Target, a YchJ-like middle NTF2-like domain-containing protein from Gammaproteobacteria: MTDSPCPCGSAKPLDQCCGLYLSGKTYPKTAESLMRSRYSAYVLGNLPYLRLTWHPDTRPELDMDDLNTQWTRLEIVRSKQGLKRSVVEFRAWFQDGDMERALHEISLFKLYKKRWVYVEPLAEWP

Starting nanobody (VHH), numbered sequentially rather than by an antibody scheme: EVQLVESGGGLVQAGGSLRLSCVASGIDIDEDFLAWYRQPPGNERDWVATIFEDAASYADSVKGRFTVSRDNAKNTLYLQMNSLEPEDTATYYCWDYEDDIWGQGTLVTVSS

Predicted complex (target, then binder):
């Protein structure tokens, strides 16, 4: 058990926040909570969770070598929760040498087998 | 009928090793999200390790000492436990996320 703060920025301990999702014990009920848990999985190198939560039609080949980014923080810009489609816009910040840079994405999420999964980036906010 | 059956538990000295097996029947565990949990005496079940396809993740307390793997031809999930400590004493359970099915557990006792 770890008392470390959850990487997602919730200020809760990991094991009371995203850790519940990462182990599979419970599911994120919204696209925003899914996005936060996926960010935590990237920080912690939890590849099984990243694969589980990616729509199988769009999931790339990922391995541990793809998970080397030094993420520093997550900023949720906005989210739109629908019944079958949801969208989250975020900035995920990372250390690039001496500089902090951001991955900025508008991400599409859909229901797959009754759970939210990441699908793909969108070019613009719908 | 879907079943998961764990085996390989027993008594081992600290520093020793054990390999646990979880044999599935009635389902094909290929590509399933599978996990090992453990329940120390008198305590709640704690997550130990997860495997999905060929990727794995581990609780901090077991990283570097435990390895999860699967053999799809034998429909079996494994947990290799090395450098065992008395704190690893627990009943170990396997769990299949897709079907929400638990095995009956196998007891591991690590003595000082």

All structures and binding changes described here are computed from predicted interfaces, not measured.

## Variant 1

A55D/A56R/Y97V scores far below the starting design. In the starting binder, CDR2 Ala55 rests against target Leu47 and Pro48, Ala56 grazes Pro48, and CDR3 Tyr97 lies against target Tyr27 and Leu52. The variant cannot be placed reliably, so its contacts are unknown. Charges beside a nonpolar patch may be unfavorable, but no substitution is isolated.

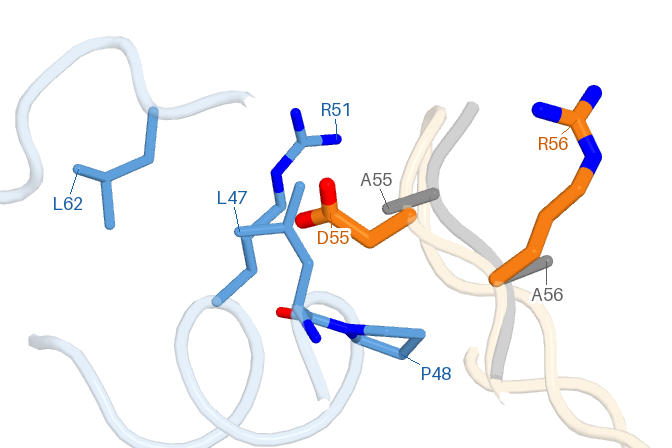
A55D/A56R laid onto the earlier pose near target Leu47, Pro48 and Arg51, with old side chains gray, new ones orange and target residues blue. The close-ups each come from a single predicted structure, whose polar contacts are dashed; only those that persist from model to model count as bonds in the text.

## Variant 2

With Y97P, predicted affinity falls sharply from that of the starting design. The CDR3 ring that met target Tyr27 and Leu52 is removed, and no dependable pose emerges. Proline restricts the backbone and lacks an amide hydrogen, so it may also distort the loop.

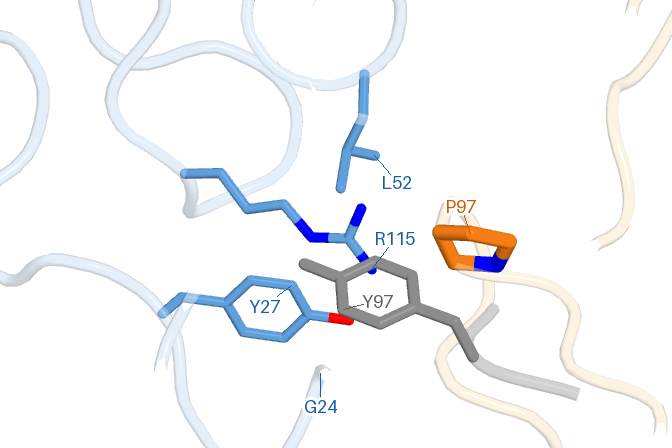
Y97P with target Gly24, Tyr27, Leu52 and Arg115.

## Variant 3

F33I/A55K/S57A is far inferior to the starting design by the score. Originally, CDR1 Phe33 covers target Pro48 and Leu52, Ala55 meets Leu47 and Pro48, and CDR2 Ser57 touches Pro48 and hydrogen-bonds to Asn46. The new binding mode is unresolved. Losing the ring or placing lysine by a nonpolar surface could be costly, although the effects cannot be separated.

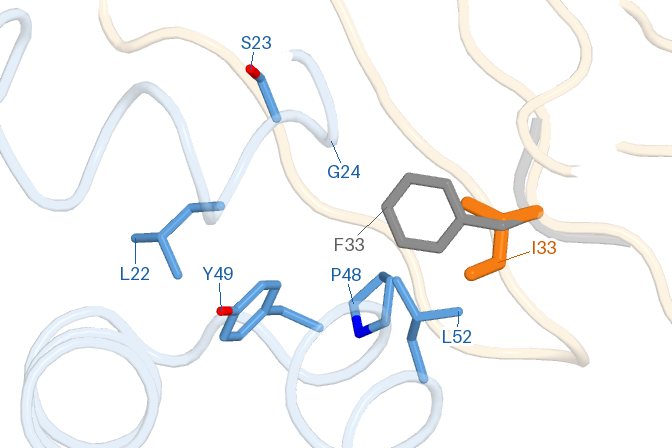
F33I laid onto the earlier pose near target Ser23, Pro48 and Leu52.

## Variant 4

Y97G underperforms the starting design in silico. Glycine leaves no side chain to reach target Tyr27 and Leu52, and the pose becomes uncertain. The penalty is smaller than with proline, consistent with proline imposing an additional backbone cost.

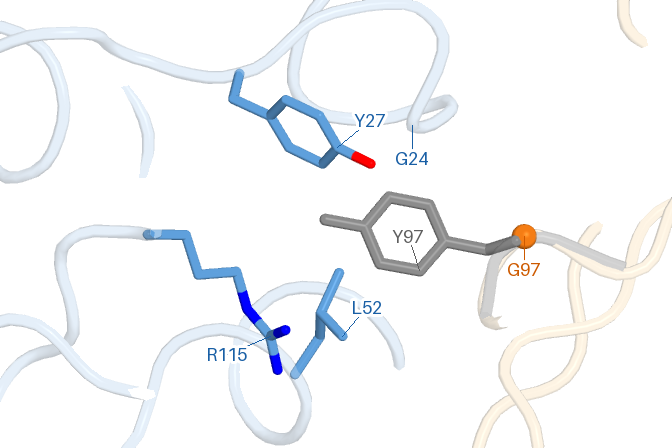
Y97G laid onto the earlier pose near target Tyr27, Leu52 and Arg115.

## Variant 5

I51Q/D54Q/Y97L comes out behind the starting design in the prediction. In the original CDR2, Ile51 only brushes target Pro48, whereas Asp54 forms a salt bridge with target Arg51. Neutral glutamine cannot preserve that charge pair, and leucine replaces the ring facing target Tyr27 and Leu52. Without a trustworthy pose, the loss cannot be apportioned.

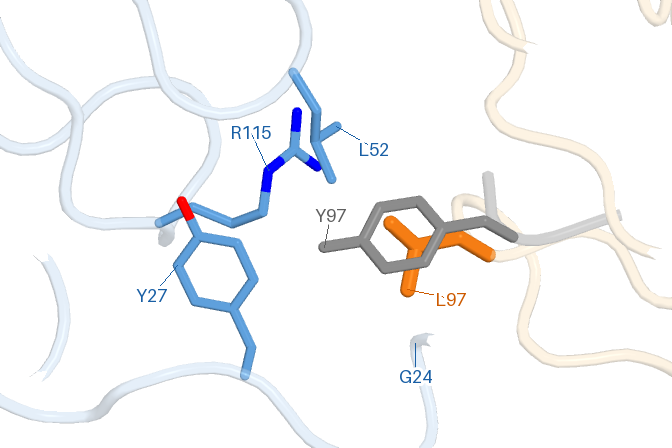
Y97L with target Gly24, Tyr27, Leu52 and Arg115.

## Variant 6

Predicted affinity falls with D54E/A55S/Y97E relative to the starting design. Glu54 keeps the charge that paired with target Arg51 but lengthens its reach, Ser55 adds a hydroxyl where alanine met Leu47 and Pro48, and Glu97 puts an acid where tyrosine met Tyr27 and Leu52. The complex is too uncertain to show which matters.

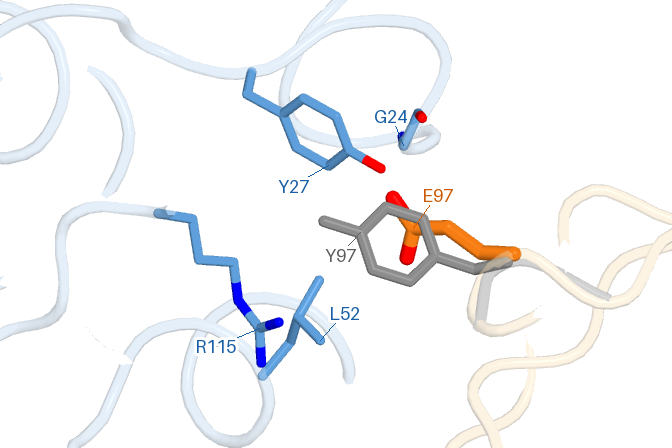
Y97E laid onto the earlier pose near target Tyr27, Leu52 and Arg115.

## Variant 7

F33L/I51R/Y97F scores below the starting design. Leucine replaces the CDR1 ring over target Pro48 and Leu52, arginine adds charge at a position marginally touching Pro48, and binder residue 97 loses only its hydroxyl. No reliable placement results. Keeping a ring at 97 is not enough in this combination.

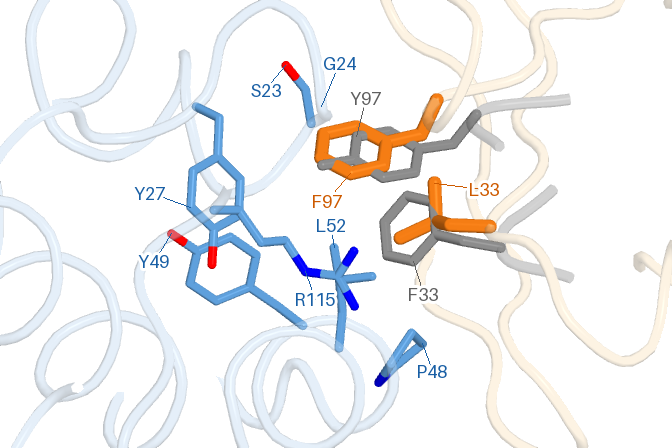
F33L/Y97F with target Tyr27, Pro48, Leu52 and neighboring residues.

## Variant 8

W95R is inferior to the starting design by the score. CDR3 Trp95 lies against target Gly24, a loop residue whose lack of a side chain lets a flat ring approach the backbone. Flexible, charged arginine probably fits this surface less well, though no firm pose is available to confirm it.

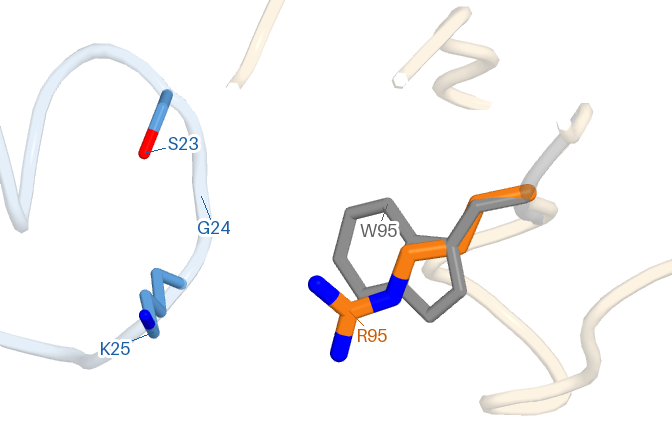
W95R laid onto the earlier pose near target Ser23, Gly24 and Lys25.

## Variant 9

In silico, A56T/S57A/Y97G underperforms the starting design. It enlarges a binder residue that skims target Pro48, removes the hydroxyl bonded to Asn46, and deletes the side chain facing Tyr27 and Leu52. The pose is undetermined. Y97G alone already scores lower, so the result says little about either CDR2 substitution.

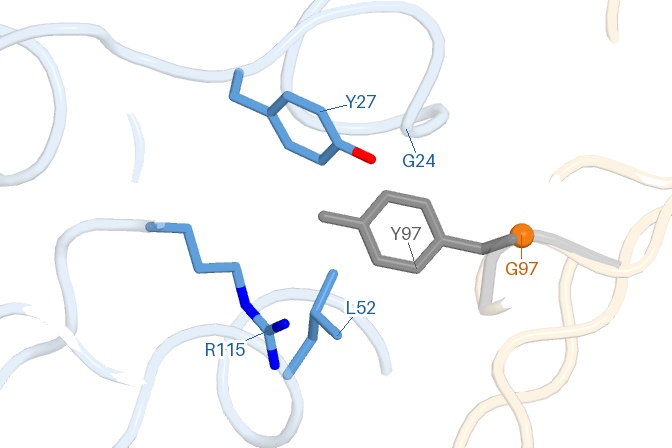
Y97G laid onto the earlier pose near target Gly24, Tyr27 and Leu52.

## Variant 10

D54G comes out behind the starting design in the prediction. It removes the carboxylate paired with target Arg51, and the binder is no longer placed with certainty. This single substitution suggests that the salt bridge helps anchor CDR2, although glycine may also loosen the loop.

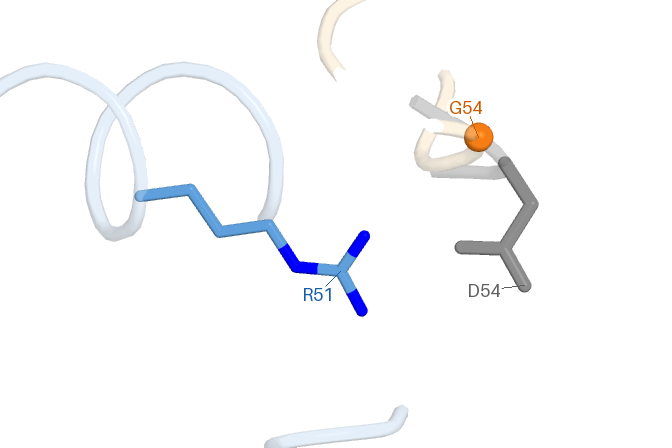
D54G with target Arg51.

## Variant 11

With Y97R, predicted affinity rises sharply over that of the starting design. Binder Arg97 keeps the contact with target Leu52, presumably through its aliphatic stem, but gives up Tyr27 and brings a positive charge near target Arg115. These contacts do not explain the gain, since like charges ordinarily repel. Y97R is carried forward in the new running best.

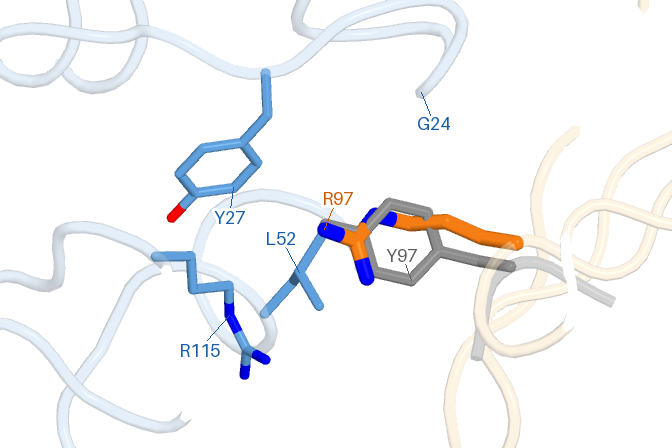
Y97R with target Gly24, Tyr27, Leu52 and Arg115.

## Variant 12

F33W scores far below the running best. Like phenylalanine, binder Trp33 touches target Pro48 and Leu52, and it additionally reaches Gly24 and Tyr49. However, binder Arg97 loses its contact with Leu52. The larger ring may crowd the space between CDR1 and CDR3, offsetting its wider coverage.

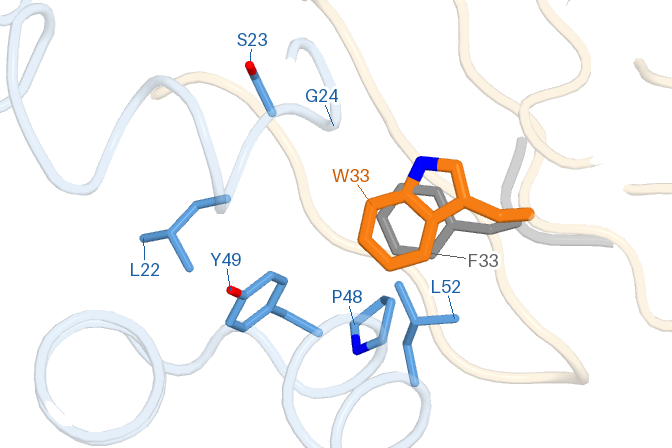
F33W with target Gly24, Pro48, Tyr49, Leu52 and neighboring residues.

## Variant 13

S57A outperforms the running best in silico. Binder Ala57 gives up the hydrogen bond to target Asn46 but still sits against Asn46 and Pro48. In CDR3, Arg97 gains contact with target Gly24, and nearby binder Trp102 meets target Lys25. The hydrogen bond may not have repaid the cost of desolvating serine, or alanine may let the binder settle more closely.

The substitution is retained alongside Y97R. Its presence in the lower-scoring variants 3 and 9 shows how a combination can conceal a useful change.

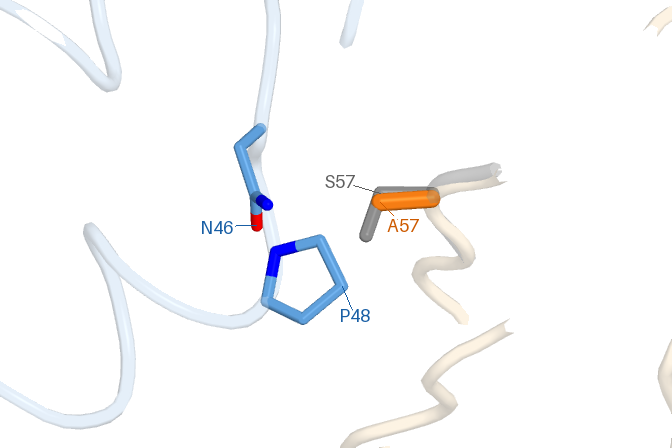
S57A with target Asn46 and Pro48.

## Variant 14

F52V/A56R/A57L is far inferior to the running best by the score. CDR2 Phe52 had spanned target Pro48, Arg51 and Leu52, which valine is probably too short to do. Arginine and leucine add bulk where the binder's alanines lay by Pro48 and, for Ala57, Asn46. Lost coverage and crowding are both plausible, but the variant yields no credible pose to distinguish them.

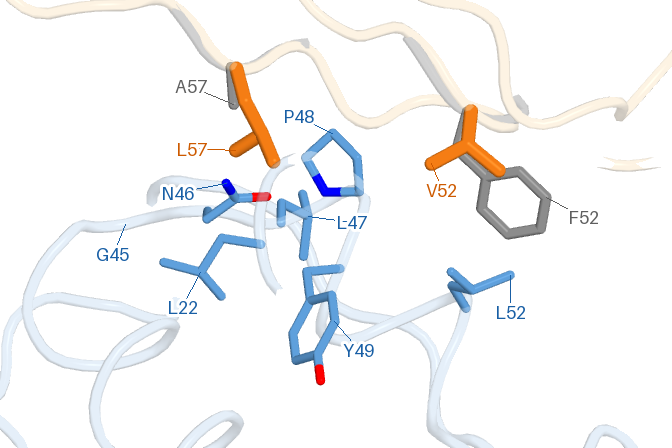
F52V/A57L laid onto the earlier pose near target Asn46, Pro48 and Leu52.

## Variant 15

F52Y/D99N/D100G comes out ahead of the running best in the prediction. Binder Tyr52 preserves the ring's contacts with target Pro48, Arg51 and Leu52. In CDR3, residue 99 makes no persistent target contact before or after, and Gly100 loses the aspartate's glancing contact with target Lys25.

The framework contacts also change. Binder Tyr37 gains a hydrogen bond to the backbone of target Ser23, while binder Thr50, in CDR2, shifts from Pro48 to Ser23 and Trp102 leaves Lys25. A small reseating toward Ser23 may underlie the gain, but no single substitution can be credited. All three enter the running best.

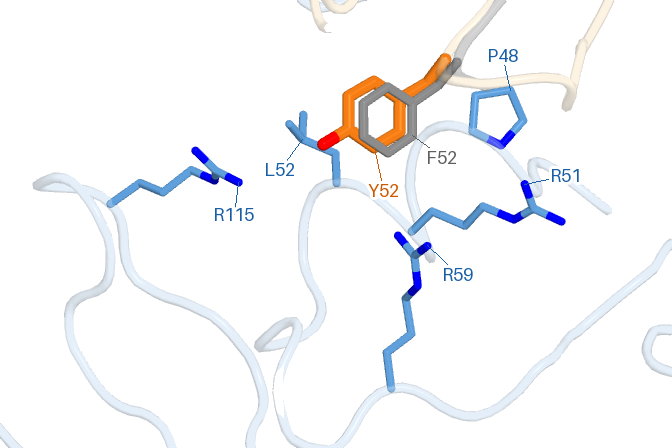
F52Y with target Pro48, Arg51, Leu52, Arg59 and Arg115.

## Variant 16

R97F scores about level with the running best. Binder Phe97 keeps the contact with target Gly24, exchanges Leu52 for Tyr27, and lies against Arg115 without the like-charge pairing. Binder Phe33 meanwhile loses contact with target Ser23. These gains and losses may cancel, and a positive charge at 97 appears unnecessary in this background. Arg97 is kept.

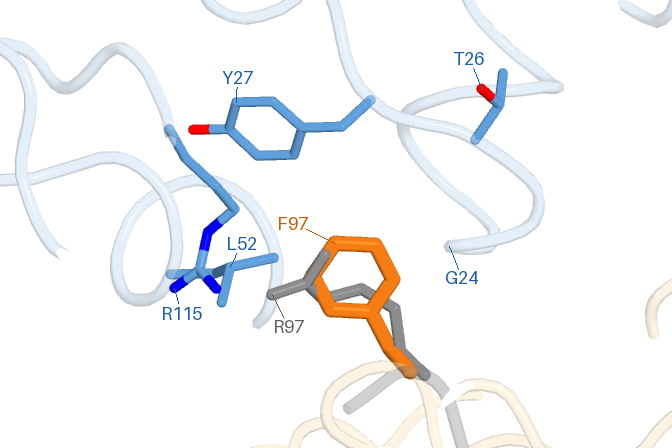
R97F with target Gly24, Tyr27, Leu52 and Arg115.

## Variant 17

Y52I lowers predicted affinity far below that of the running best. The binder adopts a different pose, in which Ile52 touches target Leu52 and Arg115 but no longer Pro48 or Arg51. A branched aliphatic side chain apparently cannot replace the broad ring across this helical surface, in keeping with the valine-containing variant 14. Tyr52 stays.

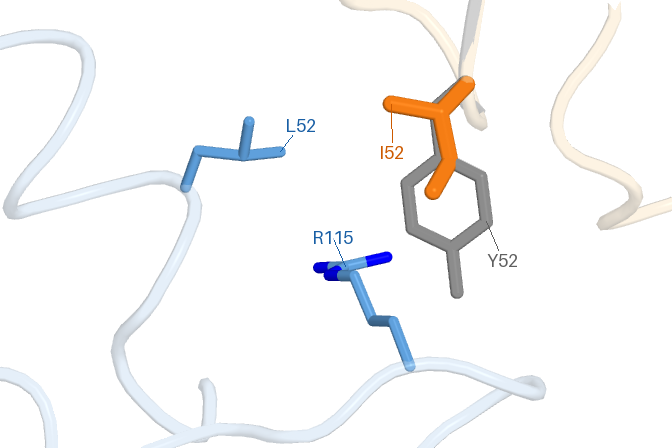
Y52I with target Leu52 and Arg115, the old binder laid onto the new pose.

## Overall best design

Variant 15 is the overall best. It carries F52Y/S57A/Y97R/D99N/D100G, scores far above the starting design and has a confidently predicted interface.

Its sequence is: EVQLVESGGGLVQAGGSLRLSCVASGIDIDEDFLAWYRQPPGNERDWVATIYEDAAAYADSVKGRFTVSRDNAKNTLYLQMNSLEPEDTATYYCWDRENGIWGQGTLVTVSS

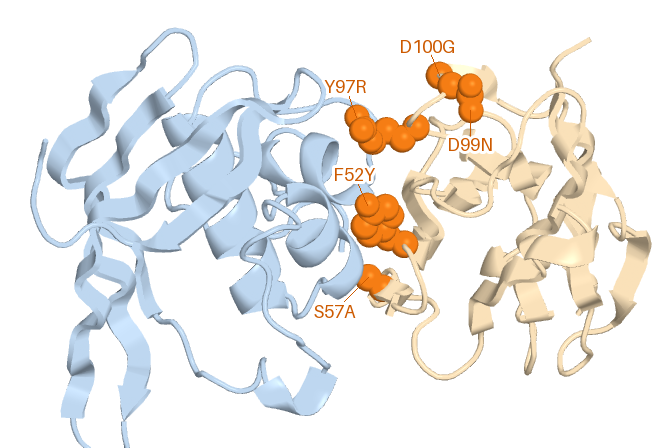
The whole final complex, with the target pale blue, the binder pale orange and side chains that differ from the start as orange spheres.

## What the predictions favor

The modelled interface centers on the target's helical Pro48, Arg51 and Leu52. The predictions favor phenylalanine at binder position 33 and an aromatic ring at 52, with tyrosine in the best design. Small residues suit the adjoining CDR2 surface: Ala55 lies against target Leu47, Pro48 and Arg51, and alanine is preferred to serine at 57, beside Asn46. Binder Glu53 pairs with target Arg51 and Arg59, and Asp54 with Arg51, supporting acidic side chains here, although only position 54 is tested.

At target Ser23 and Gly24, binder Tyr37 and Trp95 supply hydrogen bonds to the backbone, while Trp47 and Thr50 rest against Ser23. Of these, only Trp95 is varied, and it is preferred to arginine. Binder position 97 favors arginine over the original tyrosine, for reasons the contacts leave unclear, and phenylalanine does about as well as arginine in the final background.

The predictions argue against tryptophan at binder position 33, isoleucine at 52, glycine at 54, and proline or glycine at 97. Charged or bulky residues at 55 to 57 appear only in lower-scoring combinations, so the case against them is more tentative.